Side-chain replacements in a minibinder against a DUF985 protein

The target was a DUF985 domain-containing protein from Actinomycetes.

Target sequence: MNSHESDEQDGTATAEALAAHFSLTPLPREGGRFRRLWAGPPRADGRPEGTAIVMLLTASPDDYSALHRLPSDEIWHHYLGDPLHLLLLHPDGTATTPVLGPDVLGAGQHVQLTVPAGTWMGARVAPGGAWTLFGCTMAPGYTDAGYEHGDAEALARAHPRHAATIRELGR

Starting binder sequence: SRLGERFPLDPDEKKYVDFLVAELAEFVGKKSAGGASENELDNLDFKIAQSFMTIKDLLSDEEYEEFLRLWAAR

Every structure and effect reported here rests on computational prediction of the interface, not on measurement.

(1) The first variant carried E23->L in helix 2 of the binder, where the glutamate had only grazed target residues T143, D144 and A145. It ranked far worse than the starting design, which remained the running best. The variant could not be placed reliably on the target, and the glutamate's sparse contacts did not explain so large a loss.

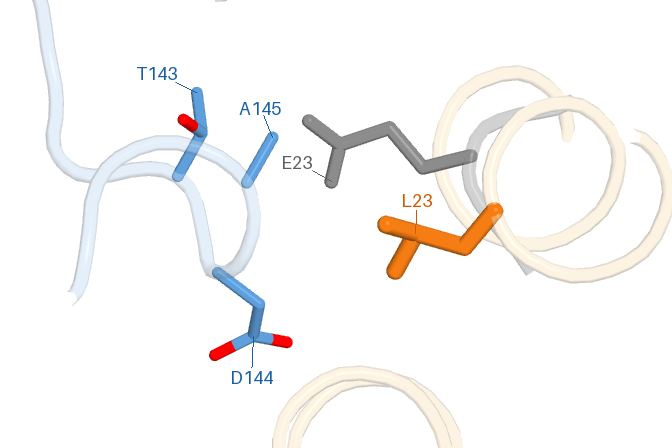
E23->L overlaid on the earlier design's pose near target T143, D144 and A145, with the old side chain gray, the new one orange and target residues blue. Here and below, any dashes link polar atoms that lie close in one sampled model; the discussion ignores those that don't recur across predictions.

(2) In helix 3, D57->Y/L58->D replaced an aspartate that formed a salt bridge with target R36 and a leucine that hardly reached that arginine. Predicted affinity fell. Y57 lay against target R35 and R36 and hydrogen-bonded to the R36 backbone, D58 took over the salt bridge, and binder Y16 also engaged R36. These gains apparently did not compensate for losing the original pairing, or the hydrogen bond from binder K47 to the target D144 backbone.

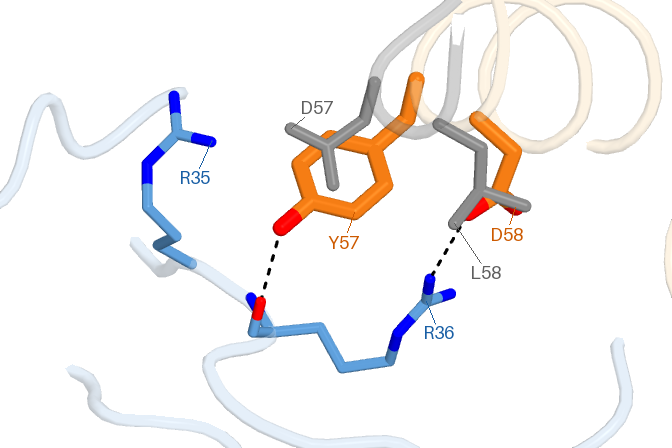
D57->Y/L58->D beside target R35 and R36.

(3) D57->Q exchanged the same partner of target R36 for a neutral amide. This variant was predicted to bind more weakly than the running best. Q57 made only marginal contact with target T25 and R36, and binder K47 again lost its bond to the target D144 backbone. A negative charge at position 57 therefore seemed useful opposite the arginine.

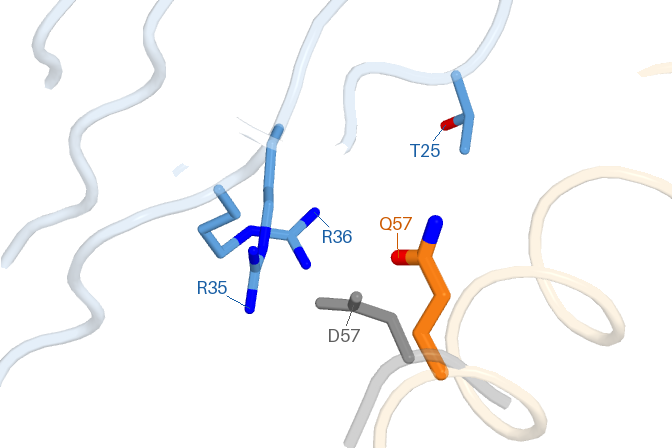
D57->Q with target T25, R35 and R36.

(4) S51->N/D57->N placed asparagines at two helix 3 sites, one just within reach of target D144 and the other paired with target R36. The modelled interface deteriorated severely, and no dependable pose emerged. Removal of the salt bridge may have contributed, but its effect could not be separated from that of S51->N.

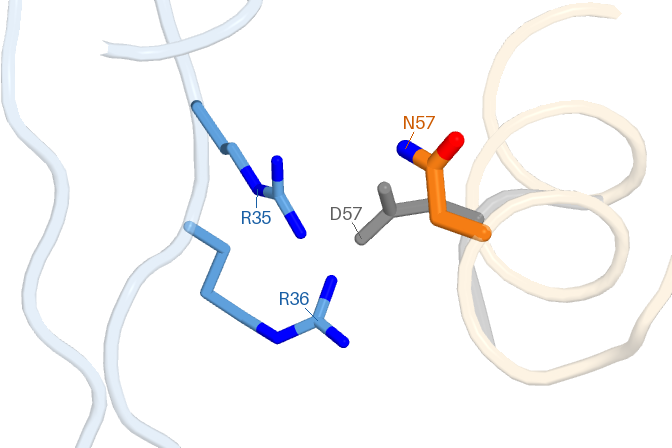
D57->N overlaid on the earlier design's pose, near target R35 and R36.

(5) D42->M/Q50->M altered two lightly engaged helix 3 residues: D42 had brushed target R29, and Q50 had brushed target L27, P28 and D144. The variant ranked better and became the running best. M50 packed against all three of those neighbours, whereas M42 stayed peripheral, and binder K47 lost its bond to the target D144 backbone. A flexible nonpolar chain plausibly suited the leucine and proline surface better than an amide, although neither replacement was tested alone.

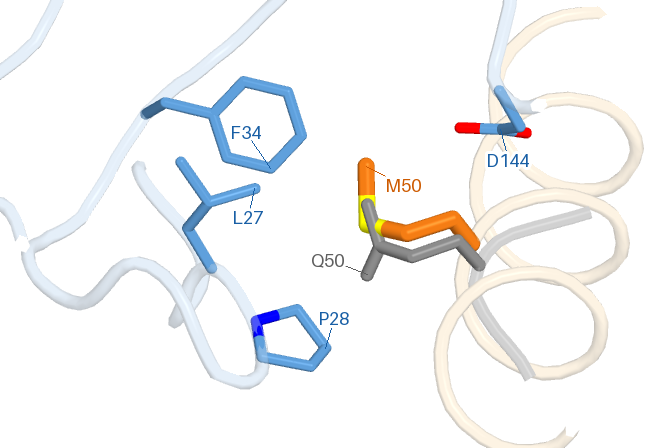
Q50->M among target L27, P28, F34 and D144.

(6) With both methionines retained, E23->F/S51->H replaced a glutamate lying near the like charge of target D144 and a serine that scarcely met that residue. Predicted affinity dropped steeply. The binder had no well-defined placement, so any relief of charge repulsion was evidently outweighed. Together with E23->L, this suggested that position 23 tolerated nonpolar side chains poorly, though the histidine may also have done harm.

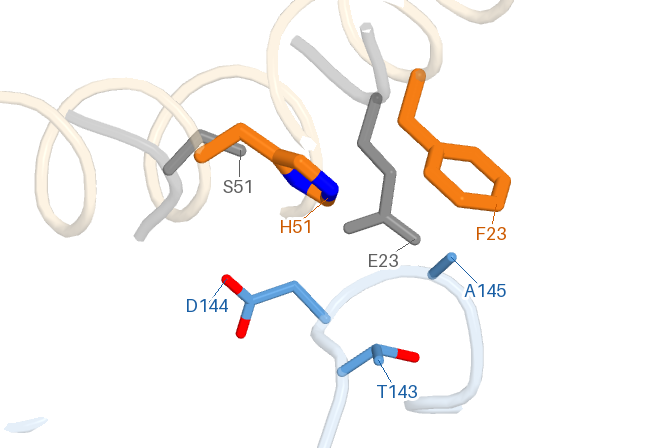
E23->F/S51->H with target T143, D144 and A145.

(7) L20->K/N39->H changed one residue in helix 2 and one in helix 3, neither in consistent contact with the target. The modelled interface improved, and both replacements entered the running best. K20 formed a salt bridge with target D144, while H39 hydrogen-bonded to the backbone of target H149 and rested on G150 and D151. Binder E23 gained a bond to the target A145 backbone, and binder M42 met target H149. Binder N43 switched its hydrogen bond from target R29 to the H149 backbone, and binder D57 lost a salt bridge to target R35. Both charge pairing and wider coverage of the loop could have helped.

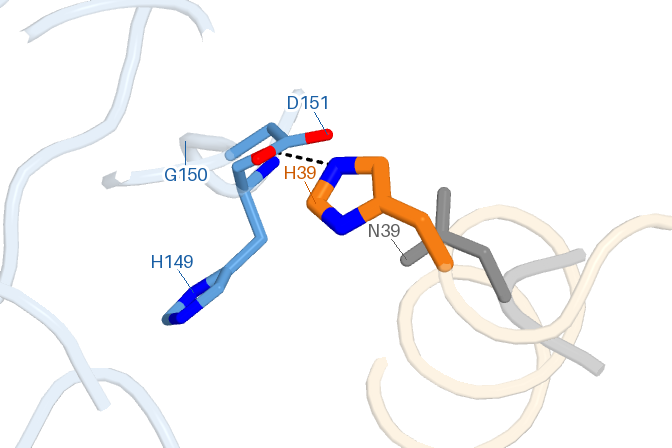
N39->H beside target H149, G150 and D151.

(8) K15->I put a branched hydrocarbon in place of a helix 2 lysine that lay against target P42. The result ranked worse than the running best. I15 still touched P42, so the contacts offered no explanation; lysine's greater helix propensity or its charge may have mattered.

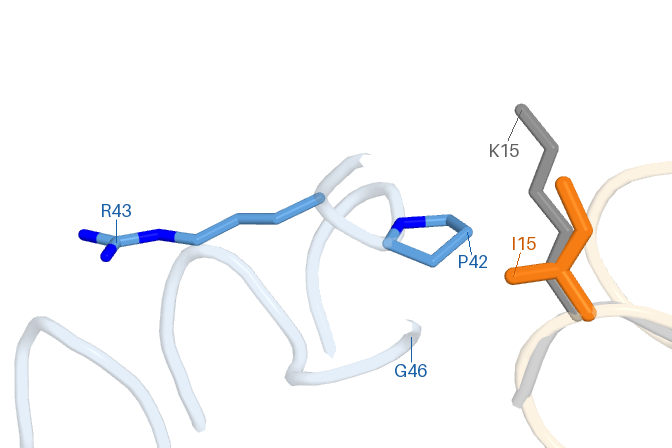
K15->I near target P42, R43 and G46.

(9) Also in helix 2, D12->L/F27->H replaced an aspartate resting on target P42 and a phenylalanine covering target D144 and A145. The variant was predicted to bind worse. L12 kept the proline contact, but H27 packed only against D144. The smaller, more polar ring may have covered the alanine less well, although a cost from D12->L was also possible.

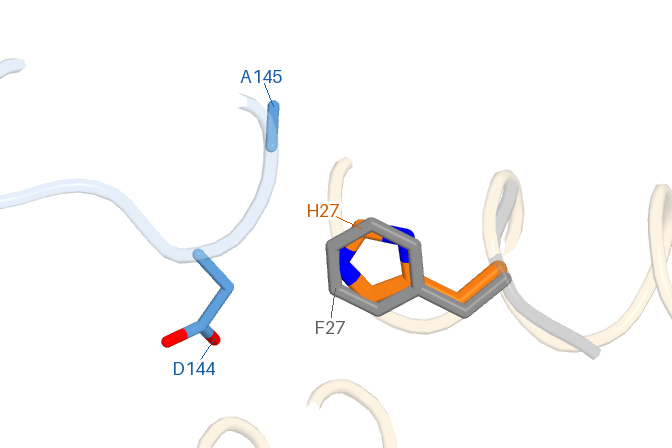
F27->H beside target D144 and A145.

(10) M42->D/N43->M restored the original aspartate where methionine had contacted target R29 and H149, and removed an asparagine that touched H149 and bonded to its backbone. Predicted affinity was essentially unchanged, and the running best was kept. D42 formed a salt bridge with R29, and M43 packed against H149 without the hydrogen bond. Binder K47 regained its bond to the target D144 backbone, while binder H39 lost its H149 bond and D151 contact. Gains and losses appeared to cancel.

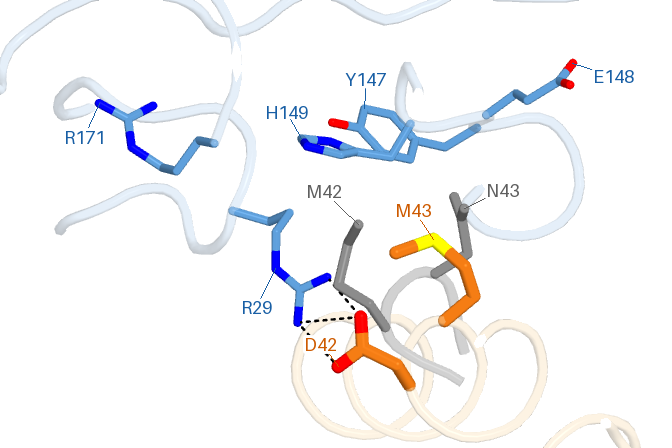
M42->D/N43->M with target R29, Y147, E148, H149 and R171.

(11) F19->Q/D57->A removed both a helix 2 ring that lay across target G46, R47 and T143 and the carboxylate paired with target R36. This variant ranked far worse, and its position on the target was uncertain. Losing aromatic packing and a salt bridge together probably weakened separate parts of the interface, in unknown proportions.

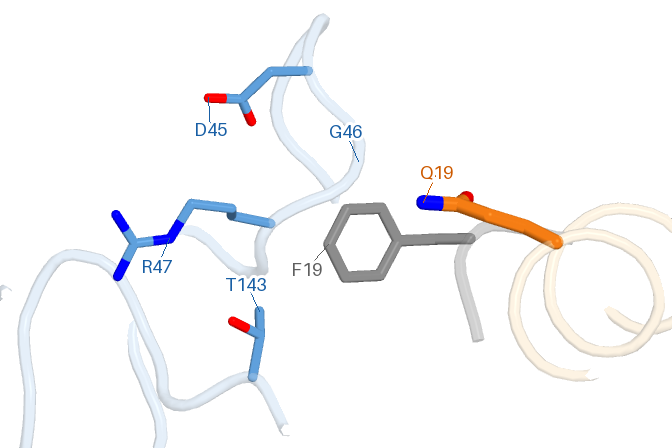
F19->Q overlaid on the earlier design's pose, near target D45, G46, R47 and T143.

(12) D12->Y/Y16->F enlarged a residue touching target P42 and removed the hydroxyl from one touching target A39 and P48. Predicted binding became much weaker. Both new side chains kept those partners, leaving the loss unexplained by contacts. Both variants lacking D12 had fared poorly, perhaps because aspartate stabilizes the beginning of a helix, but each carried a second replacement.

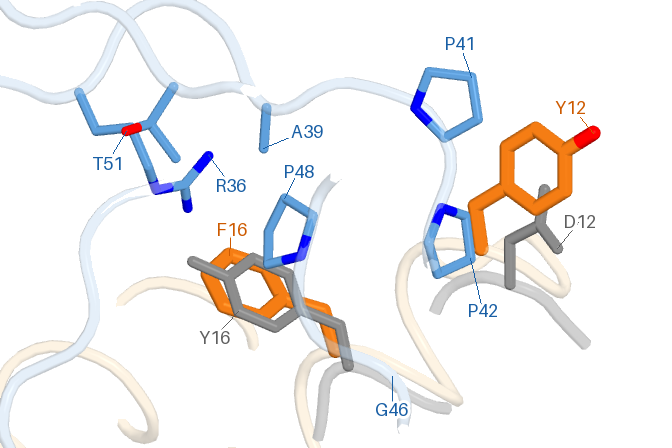
D12->Y/Y16->F with target residues including A39, P42 and P48.

(13) F46->R replaced a helix 3 phenylalanine that packed against target P28, R29 and Y147. The variant was predicted to bind more tightly and became the running best. R46 preserved that packing while adding salt bridges to target E30 and D144 and hydrogen bonds to target Y142 and the P28 backbone. Binder H39 and A49 gained packing against target H149 and P28, respectively; binder S51 lost a hydrogen bond to target D144, and binder M53 lost contact with target F34. Arginine probably suited the site because its long chain could pack as the ring had, while its charged tip satisfied nearby acids and hydrogen-bond acceptors.

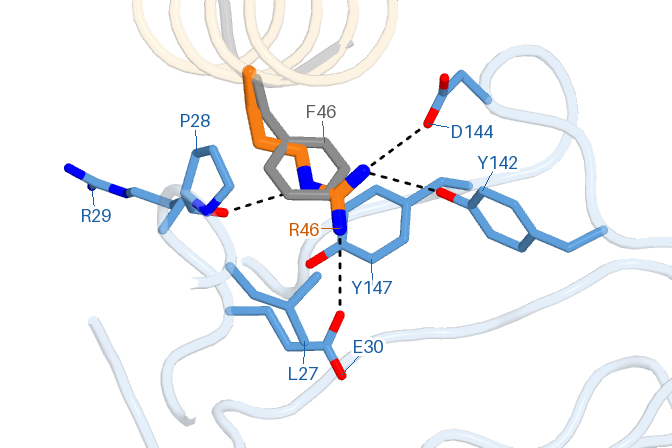
F46->R among target L27, P28, R29, E30, Y142, D144 and Y147.

(14) K20->R/K47->D changed two lysines. K20 had paired with target D144, while K47 had lain against target D144 and Y147 and bonded to the A145 and Y147 backbone. Predicted affinity fell sharply, and no trustworthy arrangement of the complex was obtained. Charge reversal at position 47 was the likelier cause, since aspartate cannot donate those hydrogen bonds and would repel D144, but K20->R was not tested separately.

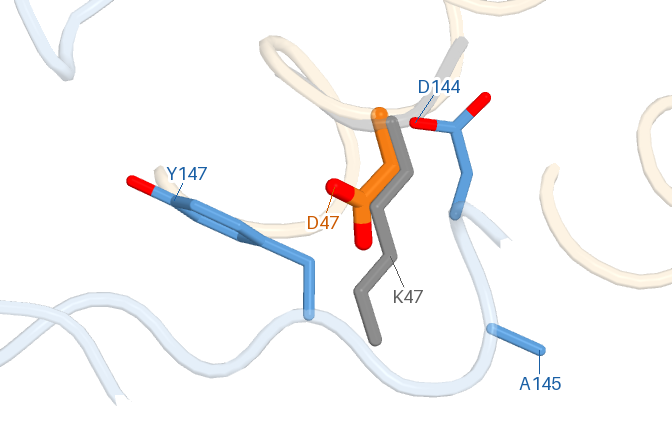
K47->D overlaid on the earlier design's pose, near target D144, A145 and Y147.

(15) In helix 3, M53->S/L58->K shortened a methionine resting on target P28 and placed a positive charge where leucine had skimmed target R36. The modelled interface deteriorated greatly, leaving the binder without a reliable pose. Lost nonpolar packing, repulsion from R36 or a less stable binder fold could each have contributed.

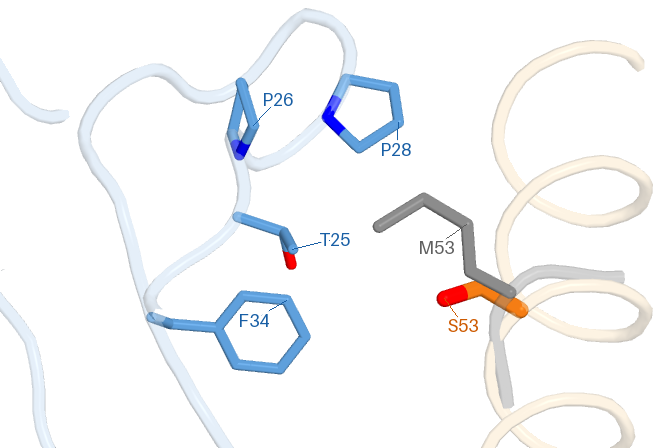
M53->S overlaid on the earlier design's pose, near target T25, P26, P28 and F34.

The best design overall was variant 13, which carried L20->K/N39->H/D42->M/F46->R/Q50->M. It ranked far better than the starting design, and its interface was predicted with confidence.

Final binder sequence: SRLGERFPLDPDEKKYVDFKVAELAEFVGKKSAGGASEHELMNLDRKIAMSFMTIKDLLSDEEYEEFLRLWAAR

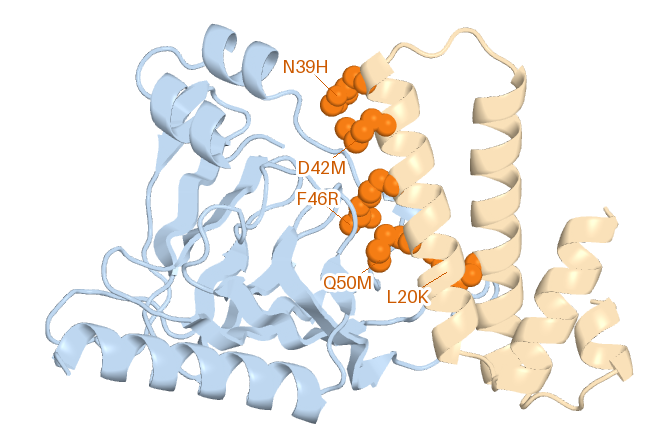
The whole final complex, with the target pale blue, the binder pale orange and side chains that differ from the start as orange spheres.

Taken together, the predictions favored positive, hydrogen-bond-donating side chains around target D144. The clearest evidence was for binder R46, which also reached target E30 and Y142; binder K20 and K47 completed the group. They also favored an acid at binder position 57, opposite target R36. With support only from paired replacements, they favored nonpolar chains at positions 50 and 53 against target P28, phenylalanines at 19 and 27 against the target G46 loop and A145, and histidine at 39 along the target H149 loop. Positions 42 and 43 tolerated a joint exchange of polar and nonpolar character.

The changes to avoid were nonpolar residues at binder position 23, despite the glutamate's proximity to target D144, neutral residues at 57, isoleucine at 15 and probably an acid at 47. The predictions also favored leaving binder D12 and Y16 in place, since keeping the same contacts near target P42 and P48 was not enough to preserve predicted affinity.